Biochemist: An arginine on one of the target's loops sits between a pair of binder aspartates. What does the rest of the site offer?

Structural biologist: Mostly a helical surface with exposed leucines among polar residues. The target is PTS sugar transporter subunit IIB from Microbacterium, or possibly one domain of it. Every structure and effect here comes from comparing computed complexes, and none is measured.

Biochemist: The target sequence is: MITLLRVDHRLIHGQVVLSWLTQYDSNAILIANDDLPSDDLRKQTLRLAKPADAKLVIKTVDDAIAAIAEGRTDAYRLFILTENVADACRIAEACADVDHINLGGTRPSADATRVTSTVALTAADRARLELIAARGVHVEARAVPSDRETVIGATR

The starting minibinder, 84 residues long, is: QFNFKSEKFKKNLPDIVDALSYYYERGLSKKQLKKIFKKQMGENYSPEEVEEMFEYVYKEMLKRQKHKHKHGHKHGHKHKHKHQ

Co-folded model of the target and the binder:
């Protein structure tokens, strides 16, 4: 089942991802990214950086959605990573089993408004996340599990 | 020959160094680090390229460890004999 969908522009970095996998009892990482399947060096860098005990799968966003919809991920406690907010929204809109989005870190952007020290949202991304939250998806920003949540689009 | 000046390598280098540093700080030897590195990098690069890449990254890692070998990080509680 999907344990968490996290946005992190660095994808996998150090102890941070291990903390999230442990908190949400995840045994597999799915990175959904349209560029990575053809980027050998970056893929191998991510495989080097992953926690030793976790399975890592890299797919395009559409292939990730298809795998989830076809039940090919059902055997796993699945932690999903995307590089950006737009890709996370694509997955949450297509996959009803996504019930929690964590915004961990976004790239700096001149047209984004800061939400936390590591997360800034464009108006378009915020609006899309708010629609997803209105369907009952828990959307929050935190860099690490021990931080307080900044909730997006809900009664806060 | 591996192209250490490519933009793709330069962009990834900090993350490669960080990943190797993680294992180094947990007490793995150069031989153990090389084994892990070759396992992950060897599918897409020739053995010669992987060896060149490892030596370059390892040297960069050691440089950063020397500059970061200050109090506050690697003492007391992180040696192989005493992790948690």
């Amino acid at each position: 089942m999907i344990t968490l969908l996290r946005v992190d522009h660095r994808l996998i970095h150090g102890q941070v991802v291990l903390s999230w996998l442990t908190q949400y009892d995840s045994n597999a990482i799915l990175i959904a990214n349209d560029d990575l399947p053809s980027d050998d060096l970056r893929k191998q860098t991510l495989r080097l950086a992953k926690p030793a005990d976790a399975k890592l799968v890299i797919k395009t966003v559409d292939d990730a959605i298809a795998a989830i919809a076809e039940g090919r991920t059902d055997a796993y406690r699945l932690f999903i990573l995307t590089e950006n907010v737009a890709d996370a929204c694509r997955i949450a809109e297509a996959c009803a089993d996504v019930d929690h989005i964590n915004l961990g870190g976004t790239r700096p952007s001149a047209d984004a408004t800061r939400v936390t020290s590591t997360v800034a949202l464009t108006a378009a991304d915020r609006a899309r996340l708010e629609l997803i939250a209105a369907r009952g998806v828990h959307v929050e920003a935190r860099a690490v599990p021990s931080d307080r949540e900044t909730v997006i689009g809900a009664t806060r | 020959q591996f192209n250490f000046k490519s933009e793709k390598f330069k962009k990834n280098l900090p993350d490669i160094v960080d990943a190797l540093s993680y294992y180094y700080e947990r007490g793995l030897s150069k031989k153990q680090l090389k084994k892990i590195f070759k396992k992950q990098m060897g599918e897409n690069y020739s053995p010669e390229e992987v060896e060149e890449m490892f030596e370059y990254v390892y040297k960069e890692m050691l440089k950063r460890q020397k500059h970061k070998h200050k109090h506050g990080h690697k003492h007391g509680h992180k040696h192989k004999h005493k992790h948690q």

Each round compares one binder swap with the reference, the best design so far. Would D to G at position 15 be preferred for engaging the target?

Structural biologist: No, the reference is predicted to bind better. Binder D15, in helix 1, forms a salt bridge with that arginine, target R10. With glycine, no reliable pose emerges. Losing the charge could be responsible, as could glycine's tendency to loosen a helix.

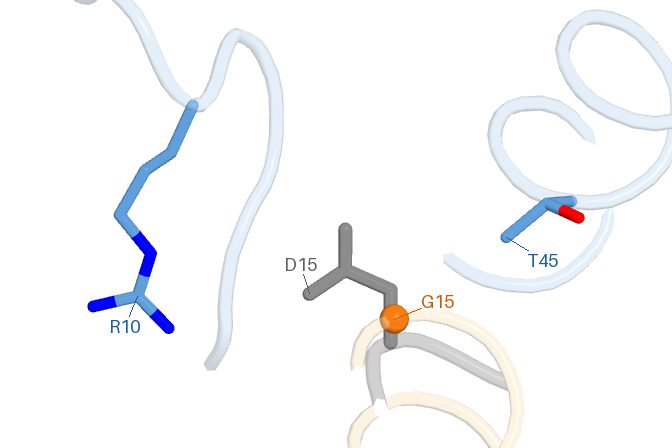
D to G at position 15 beside target R10 and T45, with the old side chain gray, the new one orange and target residues blue. Dashes in these pictures mark polar contacts in a single prediction; only those that persist from model to model count as bonds in the text.

Biochemist: Does N to L at position 12 improve binding?

Structural biologist: No, it's predicted to be roughly neutral. Either side chain rests on target L41 and R42 from helix 1. Binder M41 gains contact with target L48, and binder N44 a hydrogen bond to target D40, without evident benefit. N12 stays.

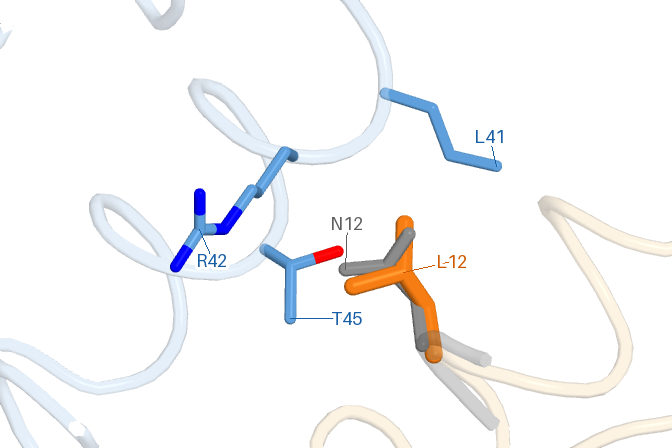
N to L at position 12, with target L41, R42 and T45.

Biochemist: Would Q to H at position 40 bind less well than the reference?

Structural biologist: No, it's expected to bind better, and becomes the reference. Both side chains lie against target R47 and L48 from helix 2, but a flat ring may fit them more snugly. Binder Y23 also gains a hydrogen bond to target L48's backbone, and binder M41 reaches target L41.

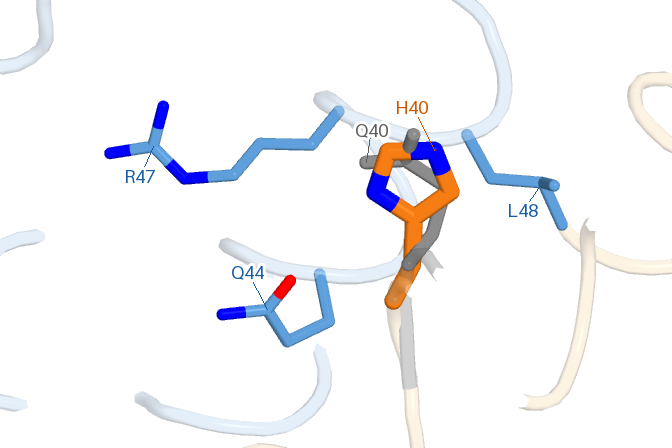
Q to H at position 40, with target Q44, R47 and L48.

Biochemist: Is it a worse binder after N to V at position 44?

Structural biologist: No, it's predicted to bind better, so the valine joins H40 in the reference. At this helix 2 position, asparagine hydrogen-bonds to target D40 and Q44, while valine simply nestles against both. Binder F9 slips away from target L41. Exposed hydrogen bonds compete with water, so a compact nonpolar contact may be worth more.

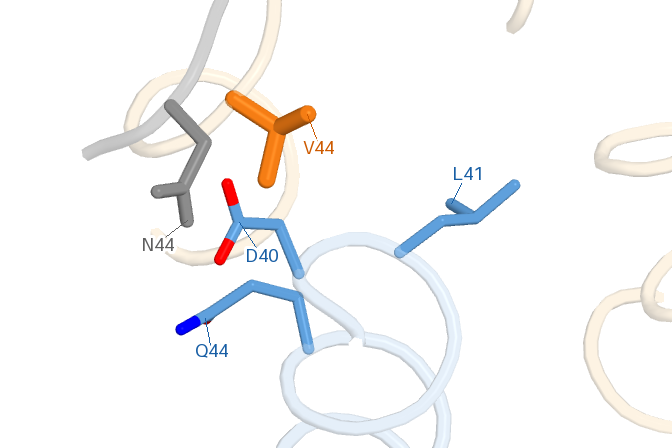
N to V at position 44, with target D40, L41 and Q44.

Biochemist: With K to V at position 8, would binding get stronger?

Structural biologist: No, predicted binding stays about the same. In this reference, binder K8 in helix 1 just leans on target L41, and valine does likewise, apparently standing in for lysine's hydrocarbon stem. The lysine stays.

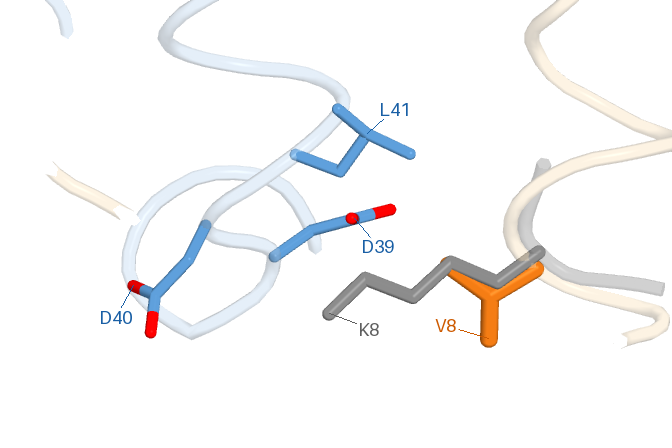
K to V at position 8, with target D39, D40 and L41.

Biochemist: Does E to L at position 43 reduce binding?

Structural biologist: Yes, the prediction is weaker binding. Glutamate and leucine both meet target Q44 from helix 2, while binder N12 loses contact with target R42. A greasy side chain may be a poor neighbour for that polar glutamine.

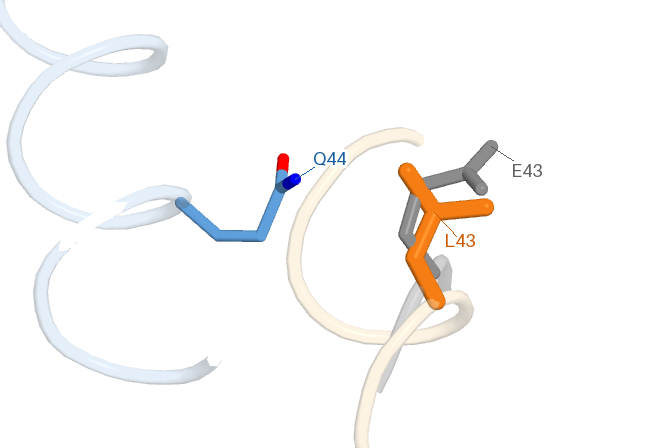
E to L at position 43, with target Q44.

Biochemist: Would Y to H at position 23 be preferred over the reference?

Structural biologist: Yes, it's predicted to bind better, and is carried forward with H40 and V44. Histidine preserves the hydrogen bond from helix 1 to target L48's backbone. Binder Y22 gains target G14 and P51, and binder I36 gains target L48, though binder N12 leaves target R42. The smaller ring perhaps lets its neighbours settle closer.

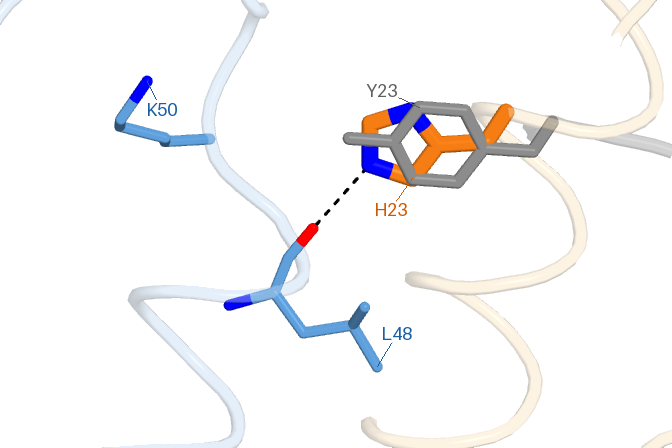
Y to H at position 23, with target L48 and K50.

Biochemist: Does K to L at position 8 improve binding?

Structural biologist: No, the computed effect is about neutral, so K8 remains. In the current reference it forms a salt bridge with target D40. Leucine gives that up but still touches target L41, while binder M41 loses target L48. The salt bridge looks dispensable.

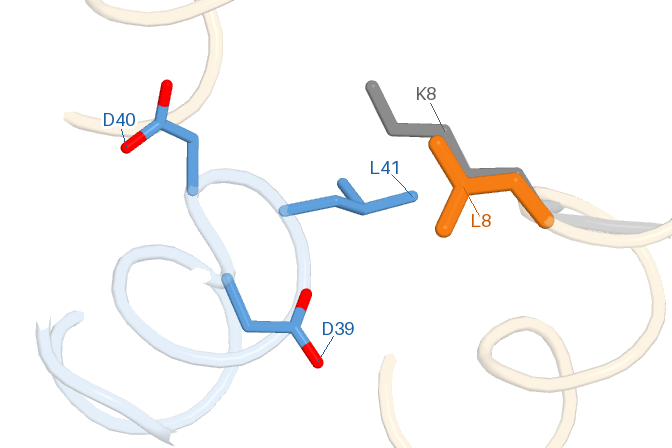
K to L at position 8, with target D39, D40 and L41.

Biochemist: Would K to H at position 8 bind less well?

Structural biologist: Yes, far less well in the prediction. Histidine still touches target L41, trading the salt bridge for a hydrogen bond to target D39. Binder Y22, M41 and V44 lose target P51, L48 and L41 respectively. Since valine and leucine are tolerated, lost charge is an unlikely explanation; the ring may shift how the binder sits.

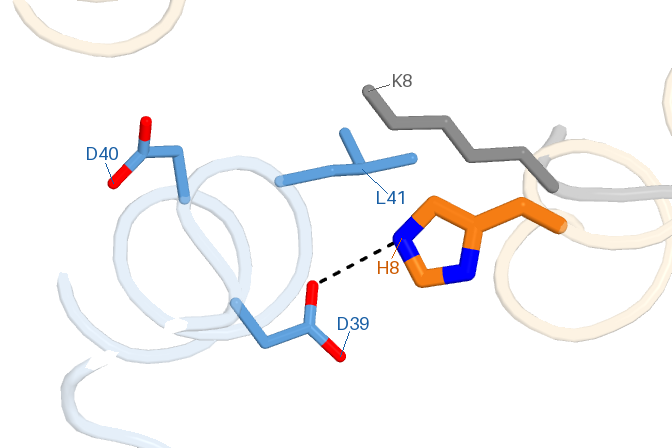
K to H at position 8, with target D39, D40 and L41.

Biochemist: Is it a worse binder after E to S at position 43?

Structural biologist: No, it's expected to bind about the same. Serine hardly reaches target Q44, where glutamate makes contact, and binder M41 loses target L48. E43 stays, though neither its charge nor its length seems essential.

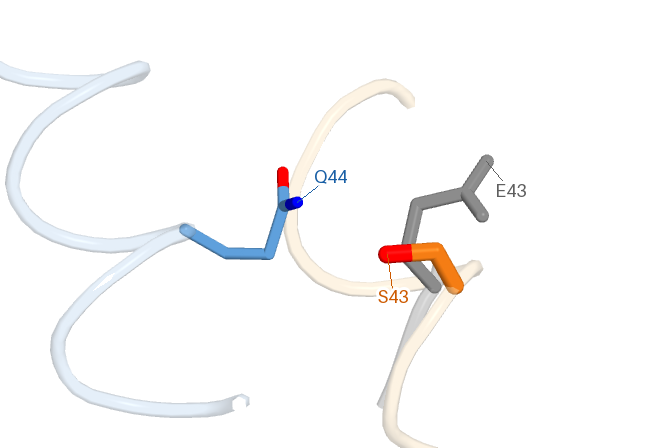
E to S at position 43, with target Q44.

Biochemist: If the binder carried F to M at position 9, would binding strengthen?

Structural biologist: No, modelled binding is much the same, and F9 remains. Both side chains only graze target L41 from helix 1, which probably leaves little to gain. Binder H40 adds a hydrogen bond to target Q44, while binder M41 loses target T45 and L48.

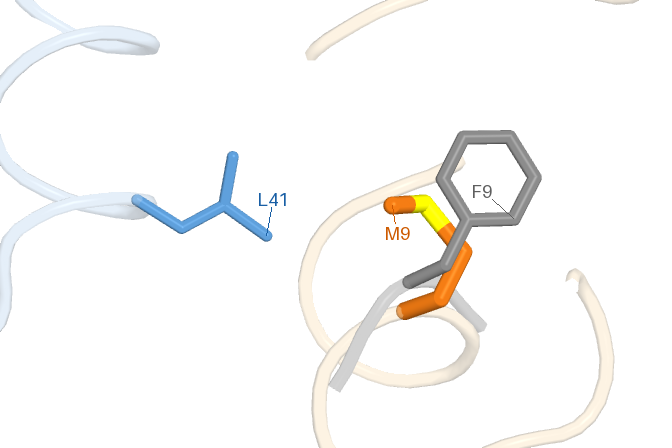
F to M at position 9, with target L41.

Biochemist: Does Y to W at position 45 reduce binding?

Structural biologist: Yes, predicted binding drops. Binder Y45, in a loop, rests on target L41; tryptophan spreads onto target D40 and Q44 too. Binder N12 and E43 gain hydrogen bonds to target T45 and Q44, and binder K8 switches from target D40 to D39. But binder Y22 loses target P51, and binder M41 loses target L41. The larger ring may disturb the surrounding fit.

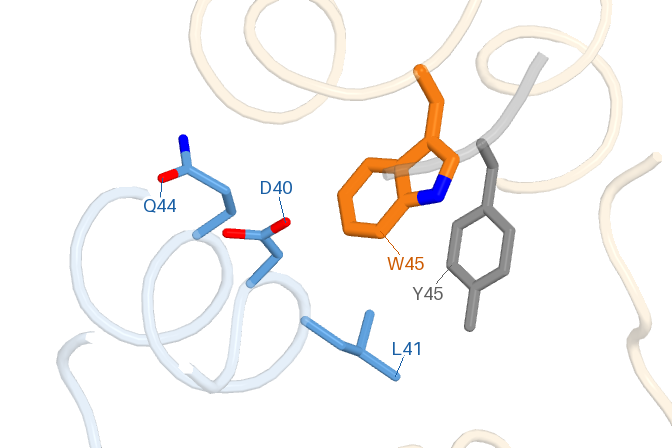
Y to W at position 45, with target D40, L41 and Q44.

Biochemist: Would E to I at position 43 be preferred?

Structural biologist: No, the reference is predicted to bind far better. Glutamate lies against target Q44, but the isoleucine variant has no dependable pose to inspect. Taken with leucine and serine, this suggests the position tolerates polar side chains and dislikes bulky hydrophobic ones.

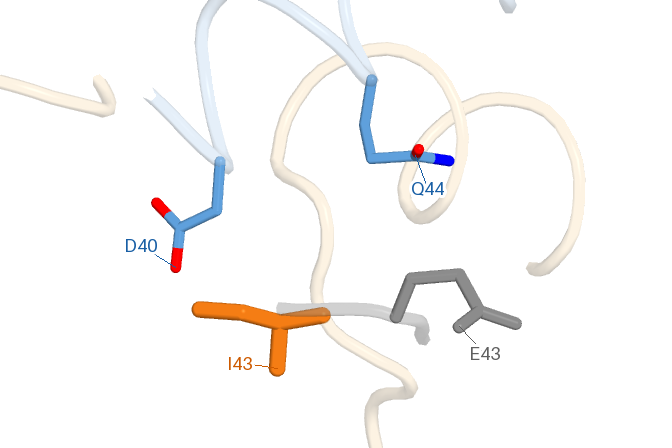
E to I at position 43, with the variant laid onto the earlier pose beside target D40 and Q44.

Biochemist: Does Y to I at position 45 improve binding?

Structural biologist: No, it makes predicted binding much worse. The tyrosine covers target L41, whereas with isoleucine the binder's placement becomes uncertain. Tryptophan also falls short, so tyrosine's particular size and shape seem to matter beyond hydrophobicity.

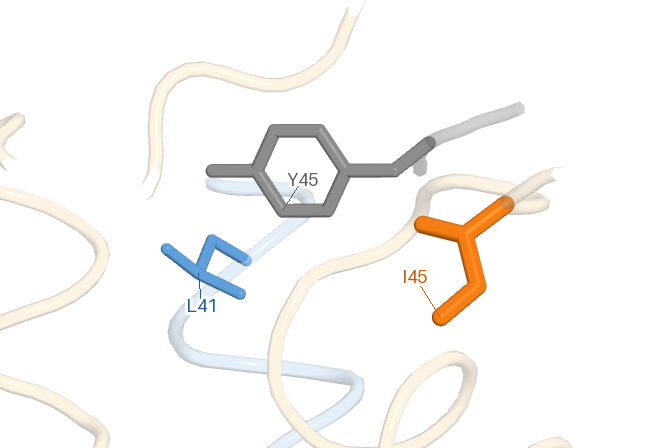
Y to I at position 45, with the variant laid onto the earlier pose beside target L41.

Biochemist: Would Y to K at position 22 bind less well than the reference?

Structural biologist: Yes, it's expected to bind far less well. Binder Y22, in helix 1, lies across target G14, Q15 and P51. With lysine the binder adopts a different pose, where K22 pairs with target D40. The broad ring probably helps fix the orientation in a way a flexible, charged chain cannot.

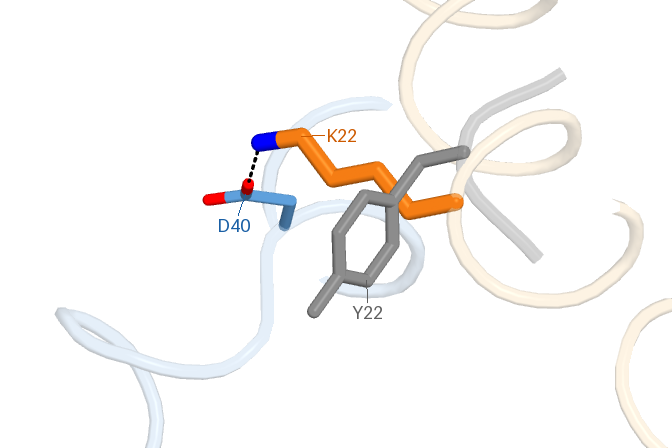
Y to K at position 22, with the old binder laid onto the new pose beside target D40.

Biochemist: Is it a worse binder after I to Y at position 16?

Structural biologist: Yes, by prediction it binds worse. Both residues contact target T45 from helix 1. Binder H40 gains packing and a hydrogen bond with target Q44, but binder K8 loses its salt bridge, and binder N12 and M41 both leave target L41. The extra bulk may prise that patch apart.

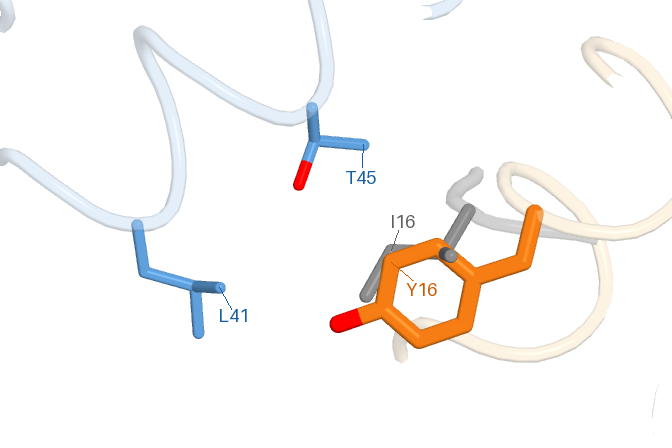
I to Y at position 16, with target L41 and T45.

Biochemist: With K to R at position 74, would binding get stronger?

Structural biologist: No, computed binding stays about level, and the lysine is kept. Neither residue makes lasting contact with the target from this binder loop. Binder M41 loses target L48, with no obvious link to the swap.

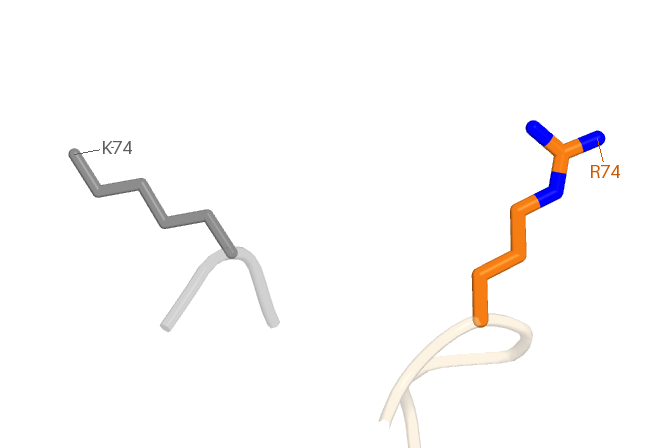
K to R at position 74, with the old binder laid onto the new pose and no target residue close enough to draw.

Biochemist: Does K to G at position 80 reduce binding?

Structural biologist: No, predicted binding holds, and the reference stands. This helix 4 position has no consistent target partner before or after. Binder M41 loses target L48 and binder V44 loses target L41, so those contacts can apparently fluctuate at little cost.

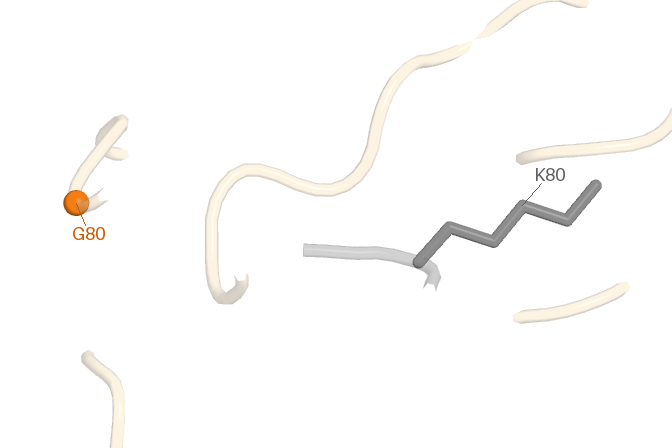
K to G at position 80, with the old binder laid onto the new pose and no target residue close enough to draw.

Biochemist: Would I to V at position 36 be preferred?

Structural biologist: No, neither is predicted to bind better, so I36 stays. Valine still reaches target L48 from helix 2, although binder M41 again loses that contact. Isoleucine's extra carbon seems to add little.

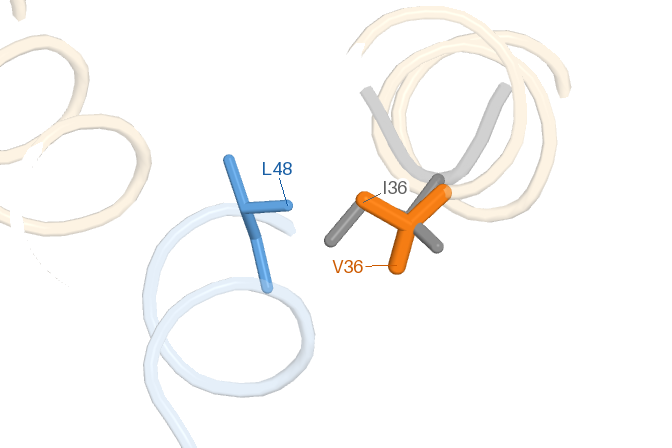
I to V at position 36, with target L48.

Biochemist: Which design comes out best overall?

Structural biologist: The one with Q to H at position 40, N to V at position 44 and Y to H at position 23. It is predicted to bind far better than the start, with a confidently modelled interface.

Its sequence is: QFNFKSEKFKKNLPDIVDALSYHYERGLSKKQLKKIFKKHMGEVYSPEEVEEMFEYVYKEMLKRQKHKHKHGHKHGHKHKHKHQ

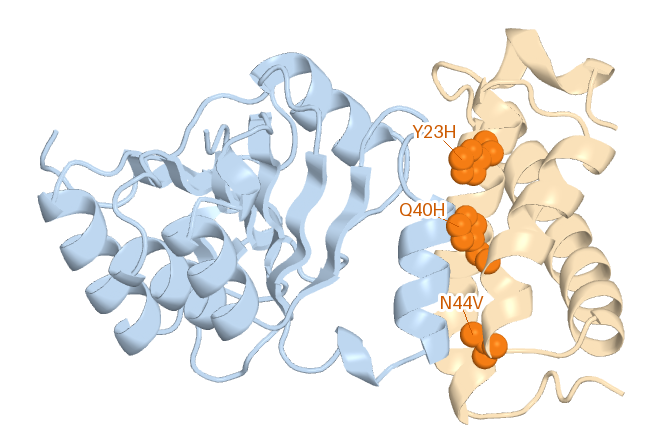
The final complex, with the target pale blue, the binder pale orange and side chains that differ from the start as orange spheres.

Biochemist: So what does this target want from a binder?

Structural biologist: The predictions favor close cover of its exposed leucines. Around target L48, that means binder A19, I36, F37 and M41, with histidines at 23 and 40 for backbone hydrogen bonding and packing respectively. Around target L41, they favor tyrosine at binder position 45 and compact valine at 44. Binder I16 suits target T45, and binder Y22 supplies a ring for target G14, Q15 and P51. Binder D15 and D18 pair with target R10, though only D15 is probed.

Binder positions 9, 12, 36, 74 and 80 tolerate the swaps tried, and position 8 accepts lysine, valine or leucine. The predictions argue against histidine at 8, glycine at 15, tyrosine at 16, lysine at 22, bulky hydrophobic residues at 43, and tryptophan or isoleucine at 45. They favor side chains that fit without displacing their neighbours, even over ones that add a hydrogen bond or salt bridge.